Nanobody edits against ComG operon protein 7

The site on ComG operon protein 7, from the Bacillus cereus group, poses a problem of mixed chemistry. Its strands place hydrophobic side chains among small polar residues and glutamates, so a binder has to cover nonpolar surface while leaving polar groups either a partner or access to water.

Target sequence: MKLIEQKFLLDELLNQSITDIKKDLQQKEKEGTFFFQYEKGEASGNYVFENDLILVALQCTLKQEAFYTVSFRYRKKDGKIVDWIEG

Starting nanobody (VHH): QVQLQESGGGLVQAGGSLRLSCVASGRTSGLNSMVWFRQAPGKERKFVAAIFNRITHYAESVKGRFTISRDNAKNTVHLQMNSLKPEDTAVYYCHSIDPRERAEYWGKGTQVTVSS

Predicted structure:
């Protein structure tokens, strides 16, 4: 798989997972974990509550094991991501 | 299964330093994060610091004073606590997850007491 295709697939996986993570977090009130399985790979991680923000640690992994990690703070009140740190 | 064990707590004067360690043992290959929480008597458990892969996060109240790090072996995470204040007095817990197993693990905690 070419690097360009891996990046495209990881970006697609990331976008799908962010949508699902936001939906999952709407009904959460304490720290926890998430795991989403998709056709092209998986998204996993955890979240902790910090006042009115949720700190989310996310890893996206393709079936061929290429991966991408990011942490972000999510404000549930208005649905906005207020920082974004890639690793 | 996974066991987490904290160490390094104790009694220290304000302005002092302590270094906490959390050692993971057992089936640790699925763990992808380590988080420190603390709980003062009569208070809710609160987030302190986290390391996910190489990304670190800190509660605002400890930023600049505490540093989380991971050893190369990946089985031990440290919390270096500098410029300690009486408000840092709490039981400190390490926490980790295995997302594929949908499992959360907690240590038993280590007491940190900061005297004025």
């Amino acid at each position: 798989m070419k690097l360009i295709e891996q990046k495209f697939l990881l970006d697609e996986l990331l976008n799908q997972s962010i949508t699902d993570i936001k939906k999952d977090l709407q009904q959460k009130e304490k720290e926890g974990t998430f795991f989403f399985q998709y056709e092209k790979g998986e998204a996993s991680g955890n979240y902790v509550f910090e006042n009115d923000l949720i700190l989310v640690a996310l890893q996206c992994t393709l079936k061929q094991e290429a991966f991408y990690t990011v942490s972000f703070r999510y404000r549930k009140k208005d649905g906005k991501i207020v920082d974004w740190i890639e690793g | 299964q996974v066991q987490l064990q904290e160490s390094g707590g104790g009694l220290v004067q304000a302005g002092g330093s302590l270094r906490l360690s959390c050692v993971a043992s057992g089936r640790t290959s699925g763990l992808n994060s380590m988080v420190w929480f603390r709980q003062a008597p009569g208070k809710e458990r609160k987030f302190v610091a986290a390391i996910f892969n190489r990304i670190t996060h800190y509660a605002e109240s400890v930023k600049g004073r505490f540093t989380i790090s991971r050893d190369n072996a990946k089985n031990t995470v440290h919390l270096q606590m500098n410029s300690l204040k009486p408000e840092d007095t709490a039981v400190y817990y390490c926490h980790s997850i295995d997302p594929r197993e949908r499992a959360e693990y907690w240590g038993k905690g280590t007491q940190v007491t900061v005297s004025s």

All interfaces were modelled, and binding effects were predicted from them rather than measured. Numbering runs sequentially along each chain and follows no antibody scheme. Every edit was to the binder, and each mutant was compared with the parent sequence, meaning the best design up to that point.

1. Phe52 to Leu with Arg100 to Leu was predicted to diminish binding. In CDR2, Phe52 had rested against target Ala57, Leu58 and Thr69, while Arg100 in CDR3 had met target Phe35 and formed a salt bridge with Glu42. Leucine supplies neither ring nor charge, but the mutant could not be placed reliably, so the cause stayed uncertain.

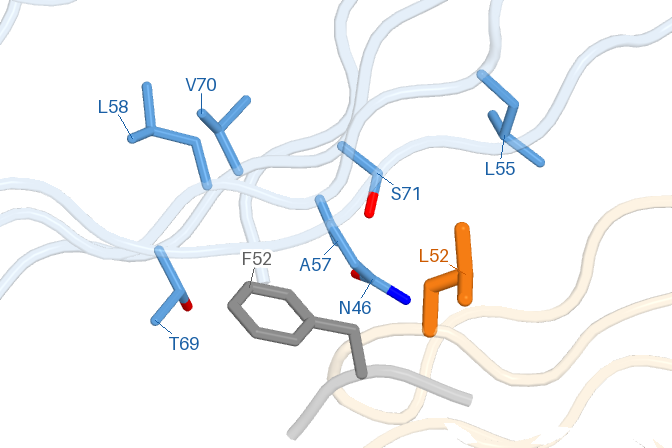
Phe52 to Leu near target Ala57, Leu58 and Thr69, with the old side chain gray, the new one orange and target residues blue. Each close-up shows one of several predicted models, with close polar atoms joined by dashes; the text goes by what most predictions agree on, which may be fewer bonds.

2. Ala59 to Asn with Arg102 to Ile gave a much poorer predicted binder. Ala59 had only grazed target Glu50, and Arg102 target Phe35. No dependable bound structure emerged, and those faint contacts did not explain the loss.

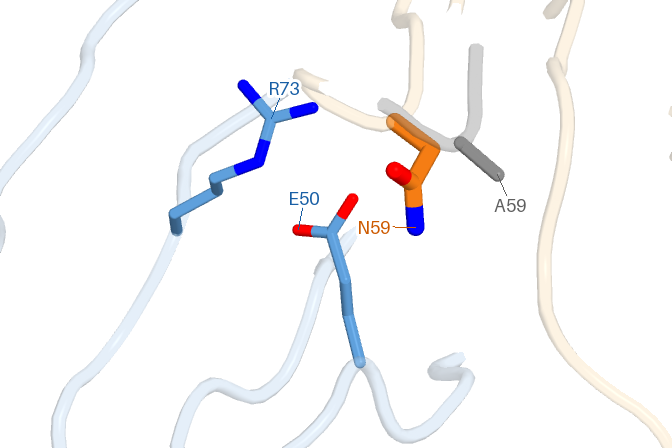
Ala59 to Asn near target Glu50 and Arg73.

3. With Phe52 to Leu and Ile55 to Phe, predicted binding was far weaker. Ile55 in CDR2 had nestled against target Val70, Ser71 and the loop from Ile85 to Gly87. A rigid ring may fit there poorly, though the mutant's placement was uncertain and either edit could have been responsible.

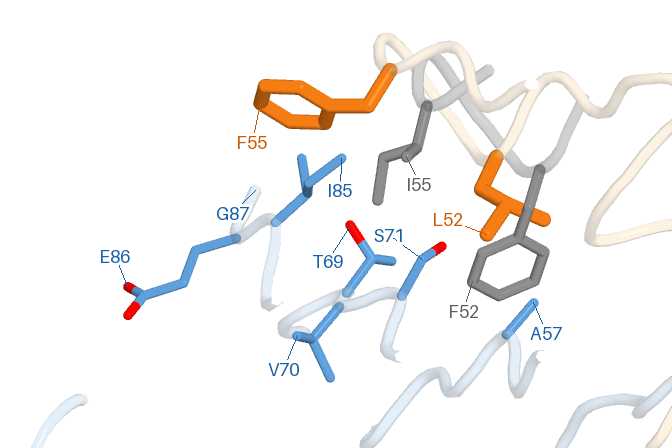
Ile55 to Phe and Phe52 to Leu near target Ala57, Ser71 and Ile85.

4. Ile55 to Trp with Ile97 to Val was predicted to boost binding, and this mutant became the parent sequence. Trp55 kept the target loop but left Val70 and Ser71, and binder His57 also stopped packing against that serine. Val97 in CDR3 retained target Thr33 and Asn46 while releasing Gly45. Binder Val35 now reached target Val48, and binder Glu104 reached target Gly32.

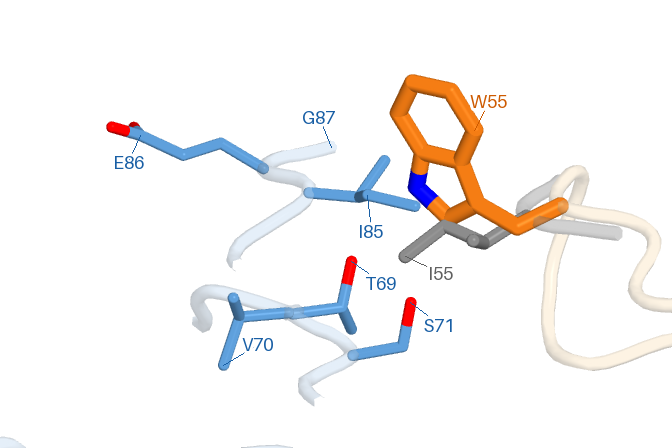
Ile55 to Trp near target Val70, Ser71 and Ile85 to Gly87.

5. Ser33 to His with Arg102 to Val made predicted binding much weaker. Ser33 in CDR1 had hydrogen-bonded to target Asn46, and Arg102 had lain against target Phe35. Histidine may have crowded the polar contact, but there was no trustworthy structure to check.

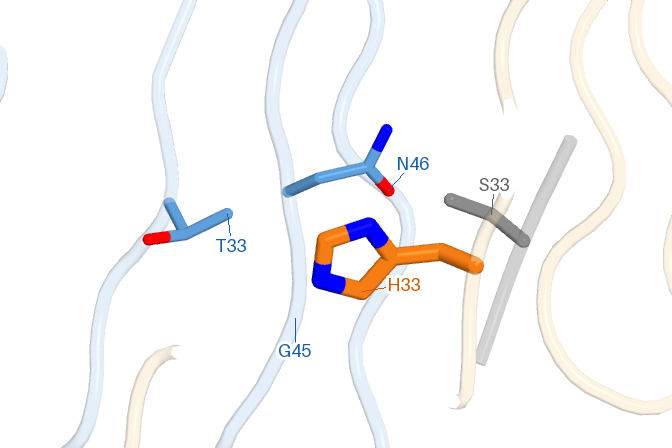
Ser33 to His near target Thr33, Gly45 and Asn46.

6. Trp55 to Ile produced a far better predicted binder and was carried forward. Isoleucine recovered target Val70 and Ser71, and binder His57 settled against Ser71 again, suggesting that the indole had been too bulky. The parent sequence now differed from the start only by Ile97 to Val, which isolated that edit as beneficial.

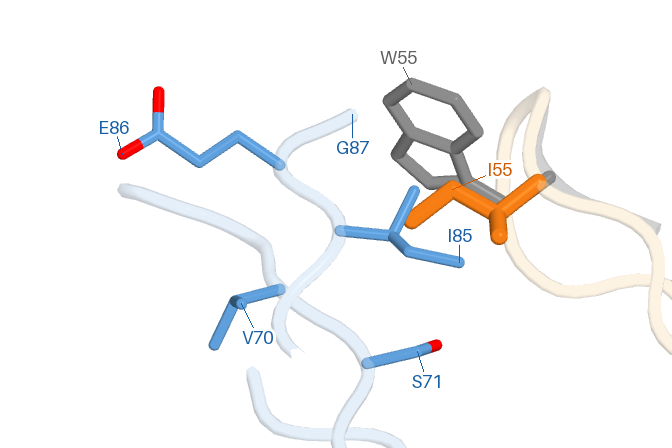
Trp55 to Ile near target Val70, Ser71 and Ile85 to Gly87.

7. Pro99 to Gly with Arg100 to Asp was predicted to diminish binding sharply. Pro99 had covered target Ser44 and Gly45, and neither new CDR3 residue held a lasting contact. The salt bridge from framework Arg45 to target Glu31 also disappeared. Glycine probably loosened the loop, while aspartate may have been repelled by target Glu42, the arginine's former partner.

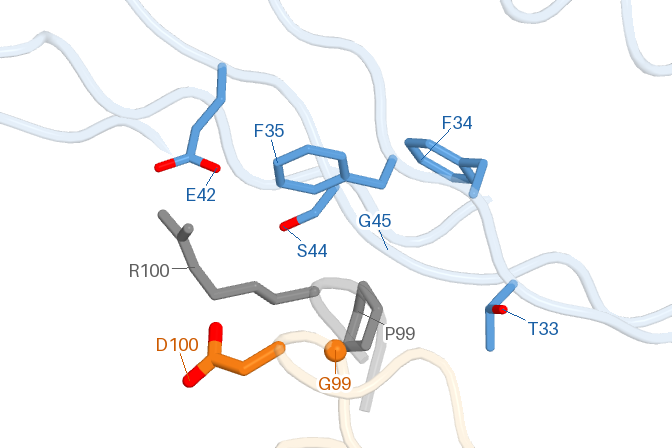
Pro99 to Gly and Arg100 to Asp near target Phe35, Glu42 and Ser44.

8. Arg102 to Gly with Glu104 to Gln left predicted binding about the same, so the parent sequence stayed. A hydrogen bond from Arg102 to the backbone of target Phe35 was lost, but so was the like-charge pairing of Glu104 with target Glu31. The effects may have cancelled, or both may have been small.

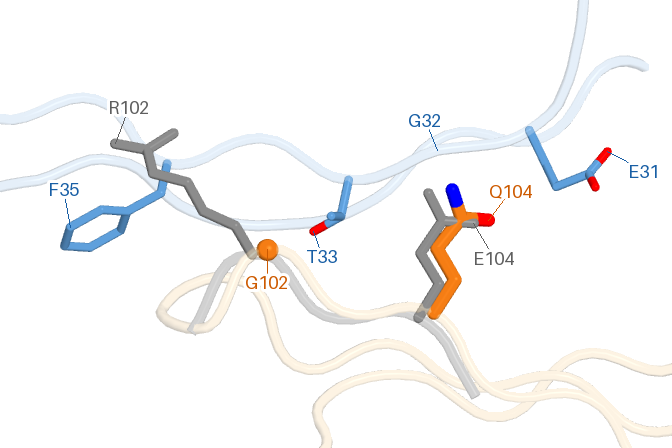
Glu104 to Gln and Arg102 to Gly near target Glu31 and Phe35.

9. Phe52 to Met with Pro99 to Met yielded a much poorer predicted binder. Met99 still covered target Ser44 and Gly45, but Met52 shifted from target Leu58 and Thr69 toward Val48 and Leu55. Binder Asn53 lost its hydrogen bond to target Thr69, and binder Ile55 left target Val70 and Ser71, suggesting that CDR2 sat less snugly.

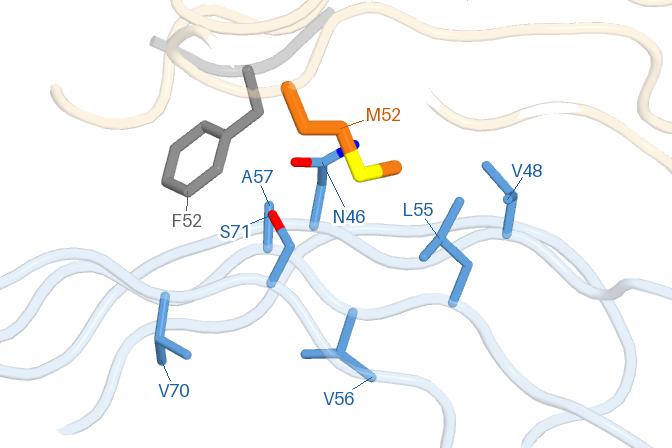
Phe52 to Met near target Val48, Leu55 and Ala57.

10. After Val97 to Ile and Glu104 to Asp, predicted binding was far weaker. Ile97 met the same target residues as valine, while the shorter Asp104 lost target Gly32. Binder Phe52 slipped off target Leu58 and Thr69, so small CDR3 changes may have shifted the whole binder.

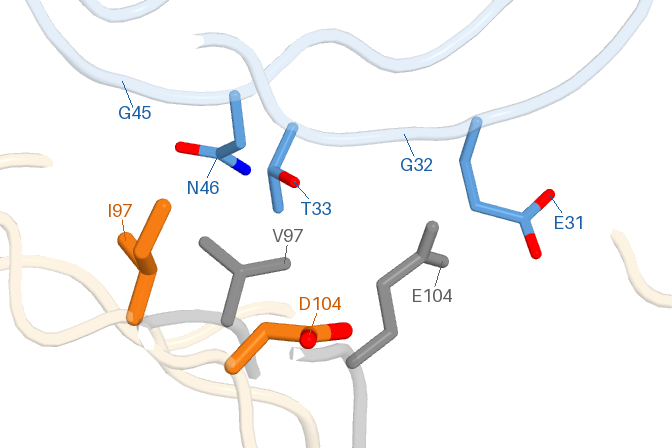
Val97 to Ile and Glu104 to Asp near target Gly32, Thr33 and Asn46.

11. Ala59 to Ser with Glu104 to Asn made little difference to predicted binding and was not kept. Ser59 remained at the fringe of target Glu50. Asn104 removed the like charge near target Glu31 but only brushed Gly32, perhaps trading packing for reduced repulsion.

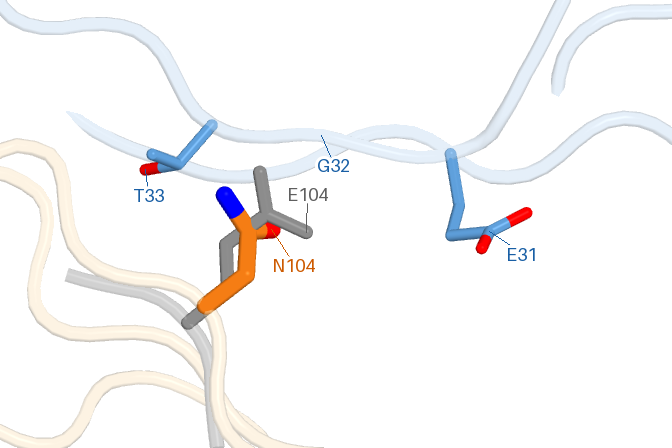
Glu104 to Asn near target Glu31, Gly32 and Thr33.

12. Ser29 to Asp with Val97 to Ile was predicted to diminish binding greatly. Position 29 had no stable target contact before or after. Ile97 added target Gly32, but binder Val35 lost target Val48, and binder Asn53 lost its hydrogen bond. As in mutant 10, the extra carbon plausibly disturbed how the binder sat.

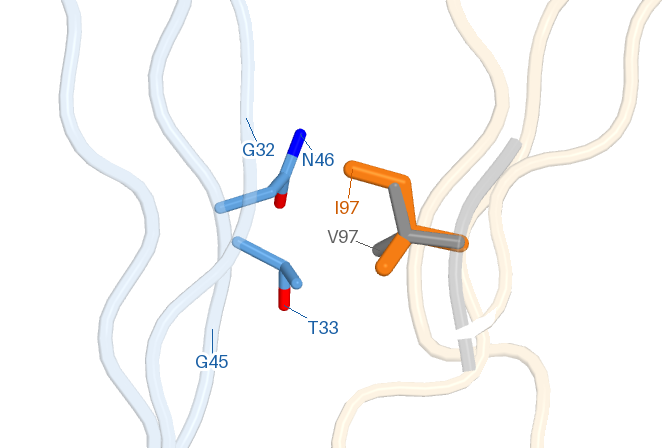
Val97 to Ile near target Gly32, Thr33 and Asn46.

13. With Asn32 to Thr and Ser33 to Asn, predicted binding was stronger, and both CDR1 edits entered the parent sequence. Thr32 gave up a few marginal contacts, while Asn33 preserved the hydrogen bond to target Asn46. Binder Phe52 moved from target Leu58 and Thr69 to Leu55 and Ser71, and binder Asn53 lost its bond to Thr69. The contacts did not reveal which edit helped.

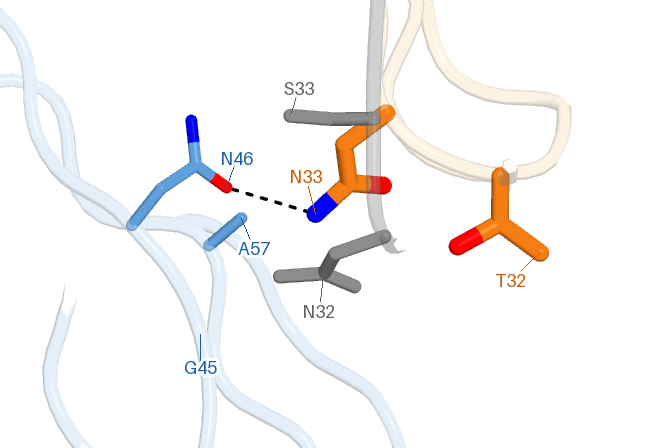
Ser33 to Asn and Asn32 to Thr near target Gly45, Asn46 and Ala57.

14. Asn33 to Tyr with Asn53 to Asp gave a far poorer predicted binder. Tyr33 kept the bond to target Asn46 and added packing there and on Ala57, while Asp53 hydrogen-bonded to target Thr69. Binder Phe52 returned to its earlier partners. Accommodating the ring or partly burying a carboxylate may have cost more than the new contacts repaid.

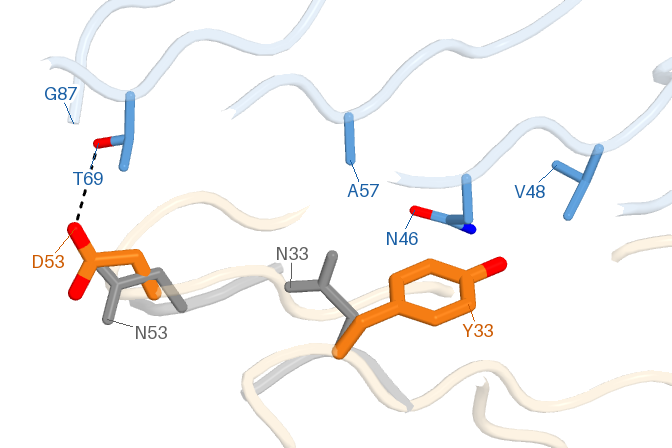
Asn33 to Tyr and Asn53 to Asp near target Asn46, Ala57 and Thr69.

15. Phe52 to Asn with Glu104 to Lys left predicted binding much weaker. Lysine could in principle pair with target Glu31, but no reliable complex emerged. A small amide probably substituted poorly for the ring that had covered target Leu55, Ala57 and Ser71.

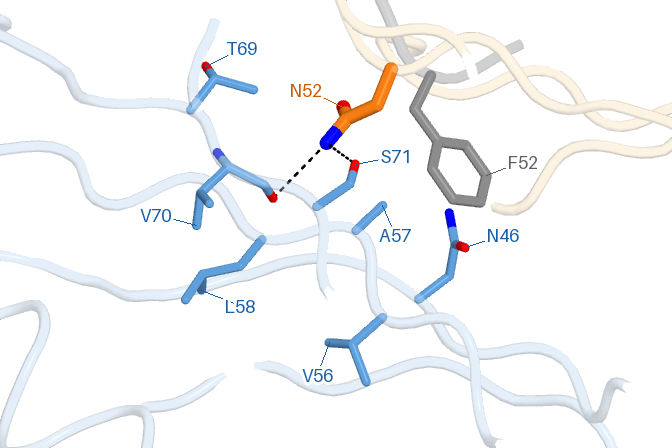
Phe52 to Asn near target Ala57, Thr69 and Ser71.

16. His57 to Pro with Arg100 to Tyr was predicted to diminish binding severely. His57 in CDR2 had lain against target Leu55 and hydrogen-bonded to Ser71. Proline's side chain cannot make that bond, nor can tyrosine form a salt bridge with target Glu42. With the mutant's position unresolved, either loss could have mattered.

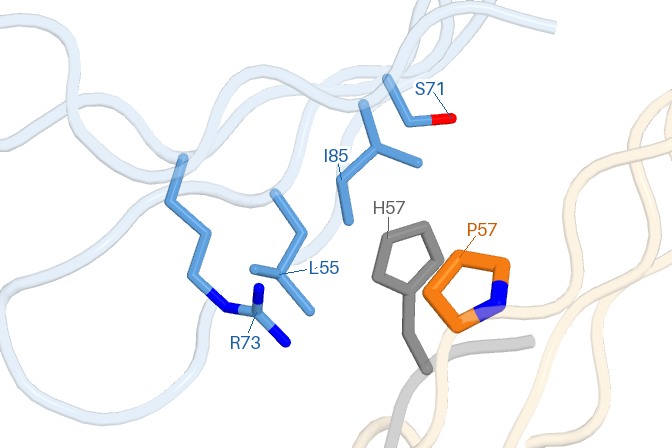
His57 to Pro near target Leu55 and Ser71.

17. Pro99 to Leu with Arg102 to Met made a poorer predicted binder. Met102 spread over target Thr33, Phe34 and Phe35, but Leu99 lost target Ser44, and binder Arg100 lost both Phe35 and its salt bridge. The new packing apparently did not compensate.

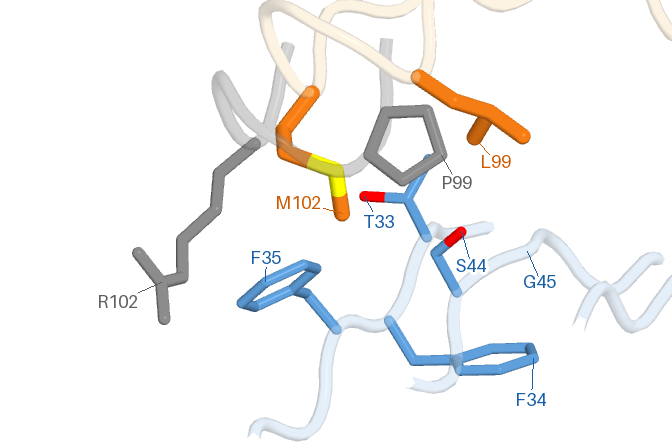
Pro99 to Leu and Arg102 to Met near target Phe35, Ser44 and Gly45.

18. With Tyr58 to Lys and Val97 to Ser, predicted binding was weaker. Lys58 in CDR2 gained a backbone hydrogen bond with target Arg73, but Ser97 only skimmed target Thr33 and Asn46. Binder Phe37 and Pro99 also lost some packing, which the new hydrogen bonds here and elsewhere seemingly could not replace.

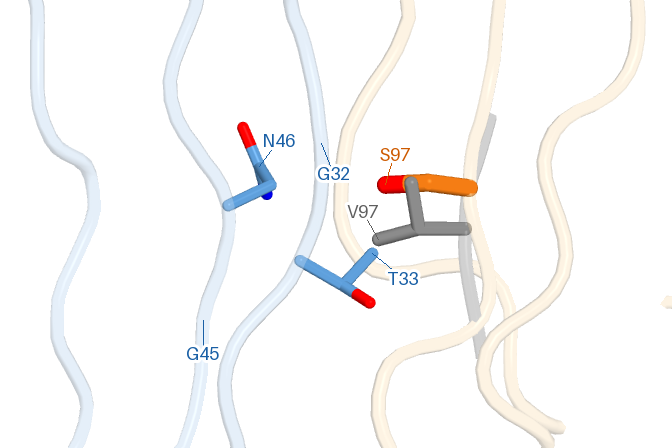
Val97 to Ser near target Thr33 and Asn46.

The best design was mutant 13, carrying Asn32 to Thr, Ser33 to Asn and Ile97 to Val. It was a far better predicted binder than the start, with a confidently modelled interface.

Final sequence: QVQLQESGGGLVQAGGSLRLSCVASGRTSGLTNMVWFRQAPGKERKFVAAIFNRITHYAESVKGRFTISRDNAKNTVHLQMNSLKPEDTAVYYCHSVDPRERAEYWGKGTQVTVSS

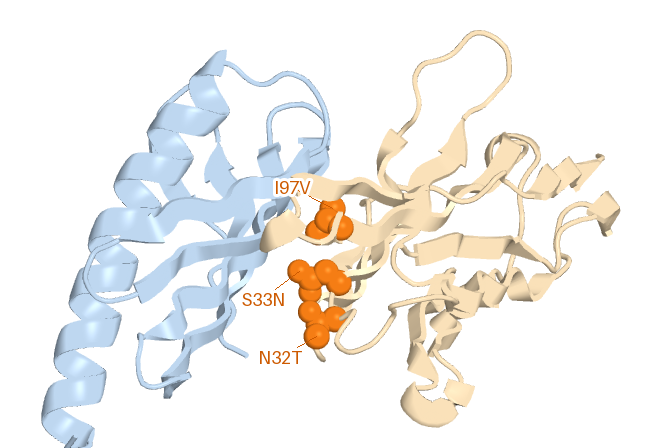
The final complex, with the target pale blue, the binder pale orange and side chains that differ from the start as orange spheres.

The predictions favored side chains closely sized to this surface. The clearest preferences were binder Val97 over isoleucine against target Thr33 and Asn46, and binder Ile55 over tryptophan beside target Ile85 and Gly87. Paired edits also pointed to an aromatic Phe52, a hydrogen-bonding His57, a modest polar residue at 33 facing target Asn46, a rigid Pro99, and a positive Arg100 opposite target Glu42. Framework Phe37, Phe47 and Trp106 supplied further packing and Arg45 a salt bridge, though none was varied.

Binder positions 59, 102 and 104 tolerated some small or neutral replacements without a gain. The predictions argued against bulky rings at 33 or 55, against losing the ring at 52 or the positive charge at 100, and against adding contacts at the expense of those already in place.